Fitting a minibinder to a YqaJ recombinase domain protein

A phenylalanine on a loop was the most distinctive residue of this site, with all three helices of the starting binder gathered around it. It belonged to our target, a YqaJ viral recombinase domain-containing protein from Acinetobacter. The structures here were computed, and every verdict on binding came from a prediction about the interface, not a measurement.

The target: MAGFTKFCIIFKVTRSESVIEHIINAERYFWECVEKDTPPSVDASESAAKAIQQLYPIHVPLTVEDLSQNETANLMFDKLIKLKEEIQHKQERFDQLKHEIQMMMQDKERAVFANGSVVWKKAKDSISLNTKALLQHQPELIELYPLEKQGSRRFNIYTD

The starting minibinder, 84 residues long: DDYLDVSKNLYKFSLKVIKYIKNRPDYKKIILWYFLTLEIIKKILIKHIEETESSSSASKKIDKLNKLFDELKETMLEVAKLIQ

Backbone model:
């Protein structure tokens, strides 16, 4: 409770009974989910992904959740792998068309069509520090100026 | 009268969630559901702000709203660790 006692931010919006009702309904829905032990609907939004990452940022090594006897979970997995295959196929089709258009454009910057346009520009060259060469010359710099980057949890699908 | 104090409502909701998760082994699941609920509420508020504010005023107010919700989530995680 101590953390929330310092949380005294005031945020006001124009009063609307519809907004009040929708907020109360969302909170009521939360408690219904808790009472029924049923998760709320989750969507594909970036905000849902961030919420999941915030709560499960690290795995427990060598642990397994066996869902092989859960019919609902197996149906979800079957849909997931089918969608993965469809995305891969659609990406290949997209790339084929992209390459055909690039062959028509050749060295032109832009192509115009009836319903849109394509821009295909070379980005400006840039110069950056050659850290490999610098560290070969002054290896102590990695210890003096370390930048620690956190690894992410990766979601890999393996099919039999 | 003419304004709704959203933070007061969210504070009360958050305190009820903290009371519920105290000494519960499944507390991380409940916090996930709380975070998802906060995102639903944030979308309701963003839509409302966009309908009632000018484009530039709405953008600034939405940035403050995002910060408020990020702070709520961080605070919930801190408190949950302390009460376990």
């Amino acid at each position: 409770m101590a953390g929330f006692t310092k949380f005294c931010i005031i945020f006001k919006v124009t009063r609307s009974e519809s907004v009040i009702e929708h907020i109360i309904n969302a909170e009521r829905y939360f408690w219904e989910c808790v009472e029924k032990d049923t998760p709320p609907s989750v969507d594909a939004s970036e905000s849902a992904a961030k919420a999941i990452q915030q709560l499960y940022p690290i795995h427990v090594p060598l642990t397994v959740e066996d869902l092989s006897q859960n019919e609902t979970a197996n149906l979800m997995f079957d849909k997931l792998i089918k969608l993965k295959e469809e995305i891969q196929h659609k990406q290949e089709r997209f790339d084929q068309l992209k390459h055909e258009i690039q062959m028509m454009m050749q060295d032109k910057e832009r192509a115009v069509f009836a319903n849109g346009s394509v821009v295909w520009k070379k980005a400006k060259d840039s110069i950056s520090l050659n850290t490999k060469a610098l560290l070969q010359h002054q290896p102590e710099l990695i210890e003096l100026y370390p930048l620690e980057k956190q690894g992410s949890r990766r979601f890999n699908i393996y099919t039999d | 009268d003419d304004y709704l104090d959203v933070s007061k409502n969210l504070y009360k909701f958050s305190l009820k969630v903290i009371k519920y998760i105290k000494n519960r082994p499944d507390y991380k699941k409940i916090i996930l559901w709380y975070f998802l609920t906060l995102e639903i509420i944030k979308k309701i508020l963003i839509k409302h702000i966009e309908e009632t504010e000018s484009s530039s005023s709405a953008s600034k107010k939405i940035d403050k709203l995002n910060k408020l919700f990020d702070e709520l989530k961080e605070t919930m995680l801190e408190v949950a660790k302390l009460i376990q």

That phenylalanine was the target's F11. Beside it, a short binder strand paired with the target's backbone, while the binder's first two helices covered the target's F30 and W31. Each mutant was made from, and compared with, the best design so far, which I will call the baseline. Replacements were always in the binder.

The first mutant combined D2F, in the opening loop, with S14Y, in the first helix, and it ranked about level with the baseline. D2 had made a backbone hydrogen bond to the target's R15; the phenylalanine instead lay across V13 through S16, V19 and I20. Position 14 moved from the target's F4 to F7. The binder's L4 lost its backbone pairing with the target's V13, so new packing may have been offset by a loosened strand.

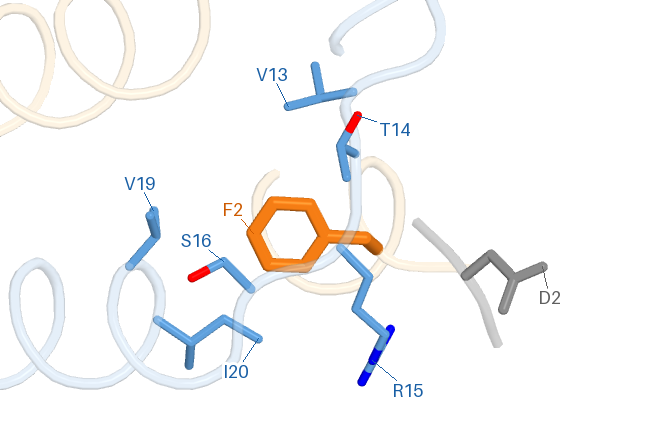
D2F near the target's V13 through S16, V19 and I20, with the old side chain gray, the new one orange and target residues blue. Dashes in these pictures mark polar contacts in a single prediction; the text goes by what most predictions agree on, which may be fewer bonds.

With N9V in the first helix and T75Y in the third, predicted binding hardly changed. Valine, like asparagine, only grazed the target's I23 and E27. The tyrosine kept threonine's contact with the target's G3 but lost F4, so the larger ring found no additional partner.

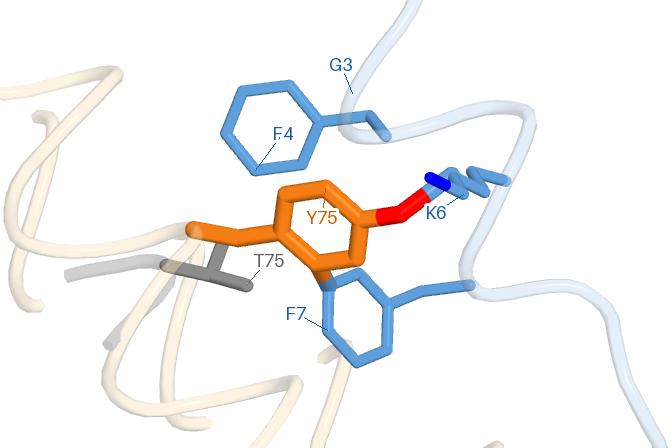
T75Y beside the target's G3, F4, K6 and F7.

F35V and K43P, both in the second helix, left the ranking much as it was. The smaller valine still met the target's A51 but no longer reached L55, and proline gave up a salt bridge to the target's D43. Proline also tends to strain a helix, and the contacts did not explain why these losses were tolerated.

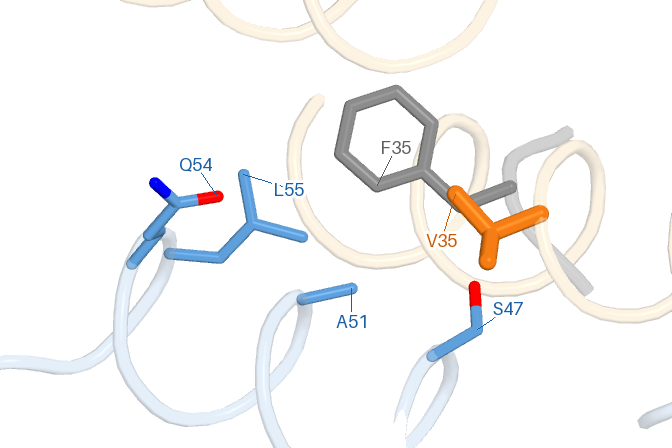
F35V with the target's S47, A51, Q54 and L55.

Next came D1E at the binder's tip and F13N in the first helix, and the modelled interface neither improved nor deteriorated. Position 1 lost only a glancing contact with the target's R15. F13 had rested against the target's E27, F30 and W31; asparagine left the aromatic pair but hydrogen-bonded to E27, which may have compensated.

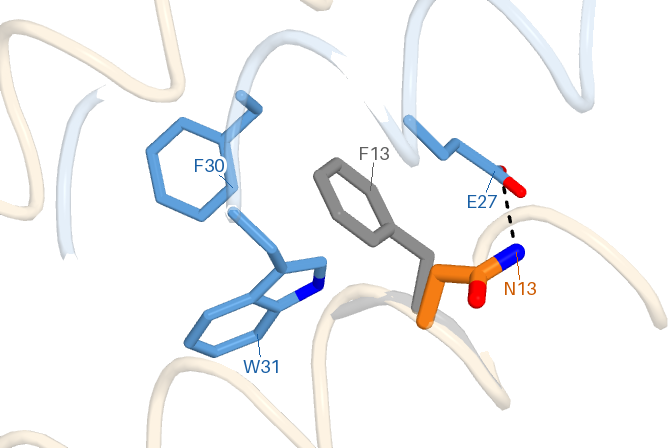
F13N facing the target's E27, F30 and W31.

The mutant carrying Y3E in the strand and L68F in the third helix was predicted to bind about as tightly as the baseline. Glutamate stayed against the target's K12 but lost tyrosine's contact with T14. Phenylalanine met the target's I9 and F11 just as leucine had, suggesting that either hydrophobic side chain could serve.

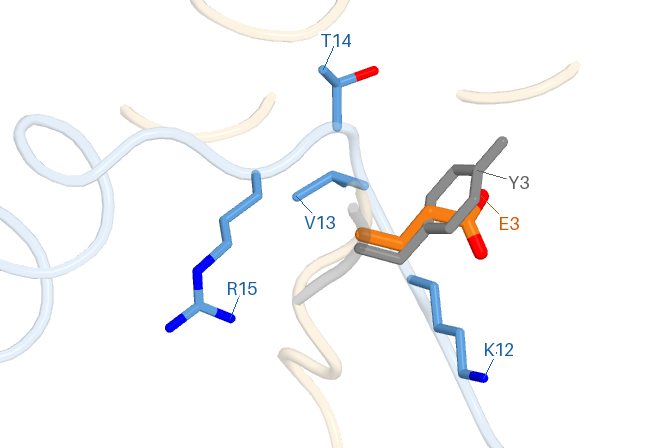
Y3E alongside the target's K12 through R15.

Pairing I30S with I44F in the second helix made no real difference to the rank. Serine largely abandoned isoleucine's hold on the target's F30 and V34, whereas the ring at 44 extended its contact from the target's H22 to S18 and V19. Burial gained at one end of the helix may have balanced burial lost at the other.

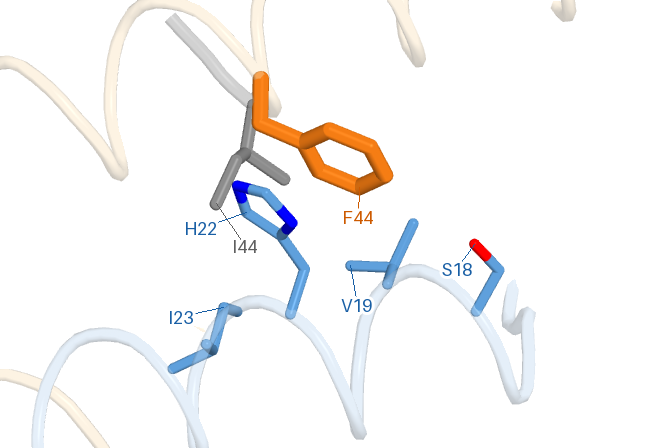
I44F near the target's S18, V19, H22 and I23.

N9E and T75I together also ranked alongside the baseline. Glutamate merely brushed the target's E27, an unpromising partner of like charge. Isoleucine, branched like threonine but more hydrophobic, kept the target's G3 and F4 and added F7, with no evident benefit to the pair.

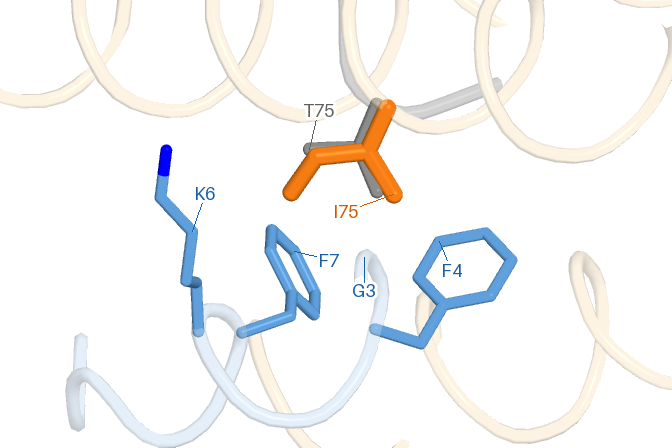
T75I among the target's G3, F4, K6 and F7.

For K29Q and L45I, both in the second helix, predicted affinity was essentially unchanged. Lysine's salt bridge to the target's D37 became a hydrogen bond from glutamine, and isoleucine took over leucine's place against the target's I23. Each replacement thus kept its partner.

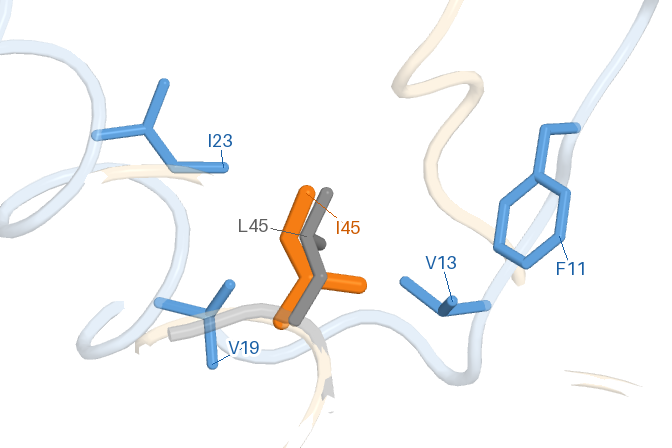
L45I with the target's F11, V13, V19 and I23.

The first helix then received Y11L and F13M, and the ranking held steady. Leucine retained the target's F4 and reached F7 too. Methionine stayed on the target's E27 but let go of F30 and W31, while the binder's K16 traded W31 for a salt bridge to E27. Again, losing the ring at 13 was tolerated.

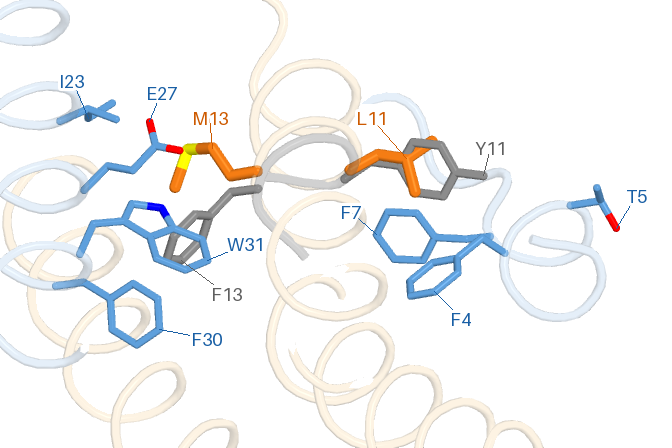
F13M and Y11L with target residues including F4, F7, E27, F30 and W31.

D2N in the opening loop, with K61S in the third helix, gave a comparable modelled interface. Asparagine preserved the backbone bond to the target's R15, which needs no side-chain charge. Short serine lost lysine's hydrogen bond to the backbone of the target's K12 and most of its contact with F11. A new bond from the binder's K64 to the backbone of the target's I10 perhaps made up for that.

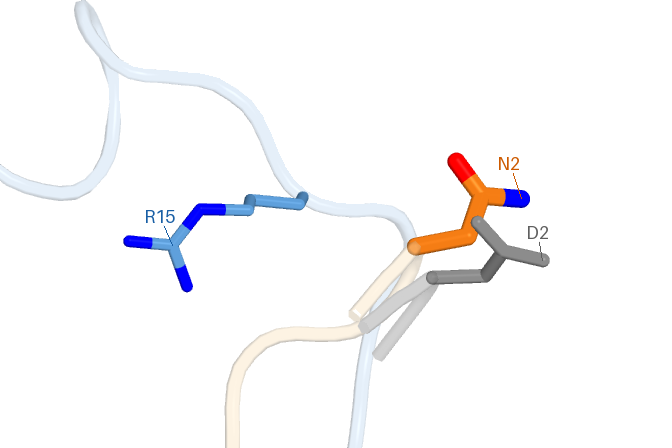
D2N next to the target's R15.

A mutant with L15Y in the first helix and L36K in the second ranked about the same, so the starting design remained the baseline. Tyrosine settled against the target's F4 and F7, where leucine had scarcely reached F4. Lysine kept the target's P40 and bonded to the backbone of S41, but left the hydrophobic V42 and A48. Gains and losses may have cancelled.

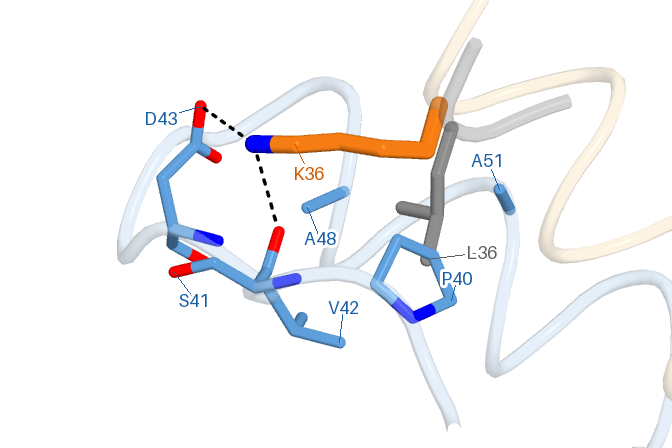
L36K near the target's P40 through D43, A48 and A51.

With N9H in the first helix and E39N in the second, the modelled interface improved. Histidine lay against the target's E27 and hydrogen-bonded to it, as asparagine, valine and glutamate had not; plausibly it combined sufficient reach with a suitable donor. N39 kept glutamate's hydrogen bond to the target's S47 and added one to that residue's backbone, perhaps because an amide can donate as well as accept. The binder's S7 also drew closer to the target's F11, but that had happened in mutants that merely tied. Neither replacement was tested alone, and both entered the new baseline.

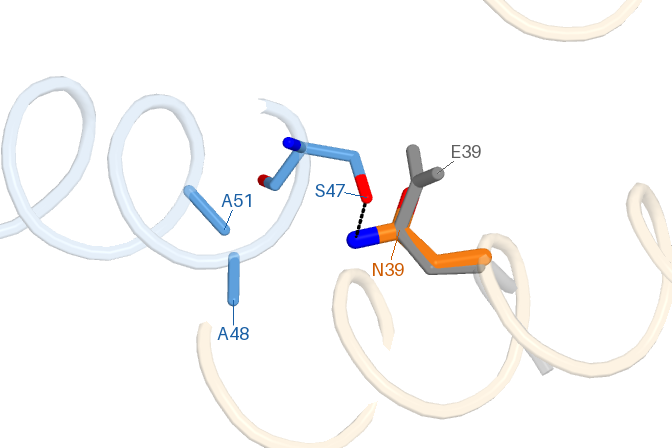
E39N beside the target's S47, A48 and A51.

On that background, K29F and L32K in the second helix gave a mutant predicted to bind more weakly. Phenylalanine could not keep the salt bridge to the target's D37, and lysine withdrew from the target's A51, I52 and L55, where leucine had nestled. Neighbouring binder residues also lost hold of the target's V34 and L55. A charge probably suited that hydrophobic patch poorly, though losing D37, which glutamine had retained, could also have mattered. Neither replacement was kept.

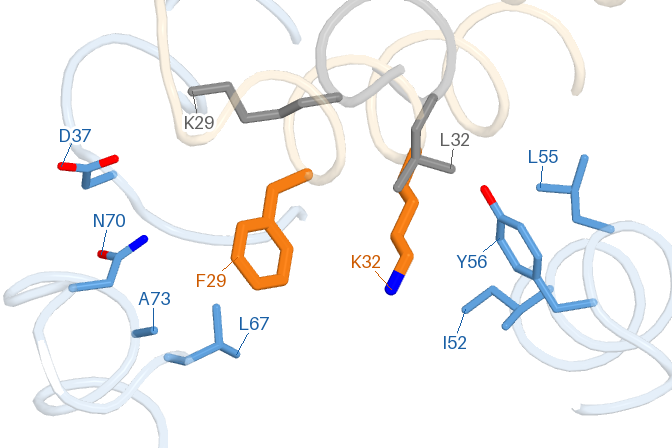
L32K and K29F with target residues including D37, I52, L55 and Y56.

Y20E in the first helix and L36F in the second ranked higher than the baseline. Glutamate lay against the target's W31 and V34, as tyrosine had. Phenylalanine kept leucine's contacts with the target's V42 and A48 and extended to A51 and I52. Fuller coverage of this hydrophobic surface was a plausible explanation, although the earlier lysine mutant had lost packing here without ranking lower, and Y20E may have contributed. Both replacements were carried forward.

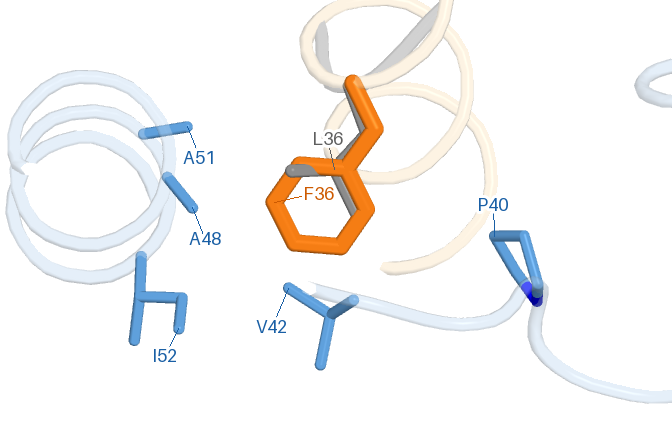
L36F among the target's P40, V42, A48, A51 and I52.

When V6M and H9N were made in the first helix, the modelled interface deteriorated. Methionine kept the backbone bond to the target's F11, but its side chain went to I23, leaving valine's place against F11 and V13. The binder's neighbouring S7 lost a backbone bond to F11 as well. Restoring asparagine at 9 removed the hydrogen bond to the target's E27. Either change could have been responsible, and the baseline stood.

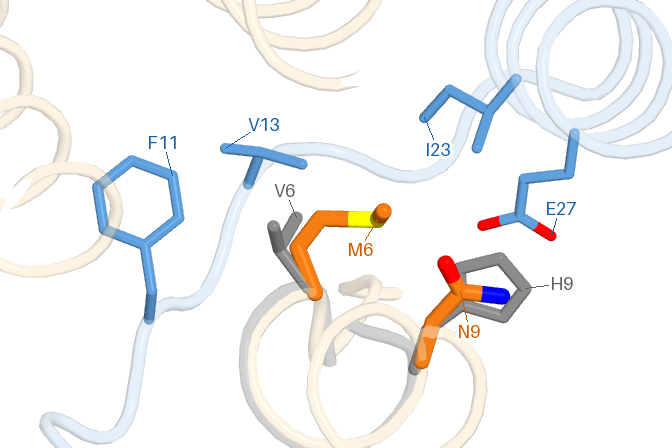
V6M and H9N with the target's F11, V13, I23 and E27.

The best design overall therefore carried N9H, Y20E, L36F and E39N. It ranked higher than the start, and its interface was predicted with confidence.

Its sequence: DDYLDVSKHLYKFSLKVIKEIKNRPDYKKIILWYFFTLNIIKKILIKHIEETESSSSASKKIDKLNKLFDELKETMLEVAKLIQ

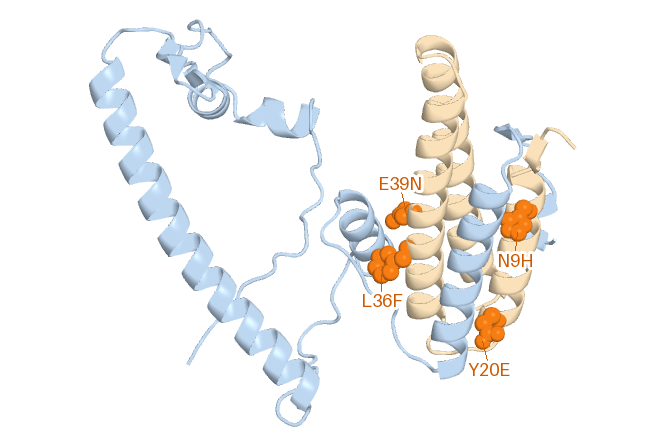
The final complex, with the target pale blue, the binder pale orange and the side chains changed by N9H, Y20E, L36F and E39N as orange spheres.

So what did this target want from a binder? The predictions favored a hydrophobic face on the second helix, with leucine at 32 and phenylalanine at 36 covering the target's A51 and I52, and the unvaried W33 lying between the target's F30 and P40. The preferred design also paired backbones at positions 4, 6 and 7, and surrounded the target's F11 with compact valine at 6 and aliphatic side chains at 49, 65 and 68. Among polar groups, the predictions favored histidine at 9 toward the target's E27 together with asparagine at 39 toward its S47. Glutamate at 20 arrived with the ring at 36, so their shares remained unknown.

Positions 13, 35 and 75 accepted quite different side chains, and extra contact with the target's F7 brought no clear reward. What the predictions disfavored was a charge at 32 combined with a nonpolar residue at 29, opposite the target's D37, and a longer side chain at 6 combined with the loss of histidine at 9.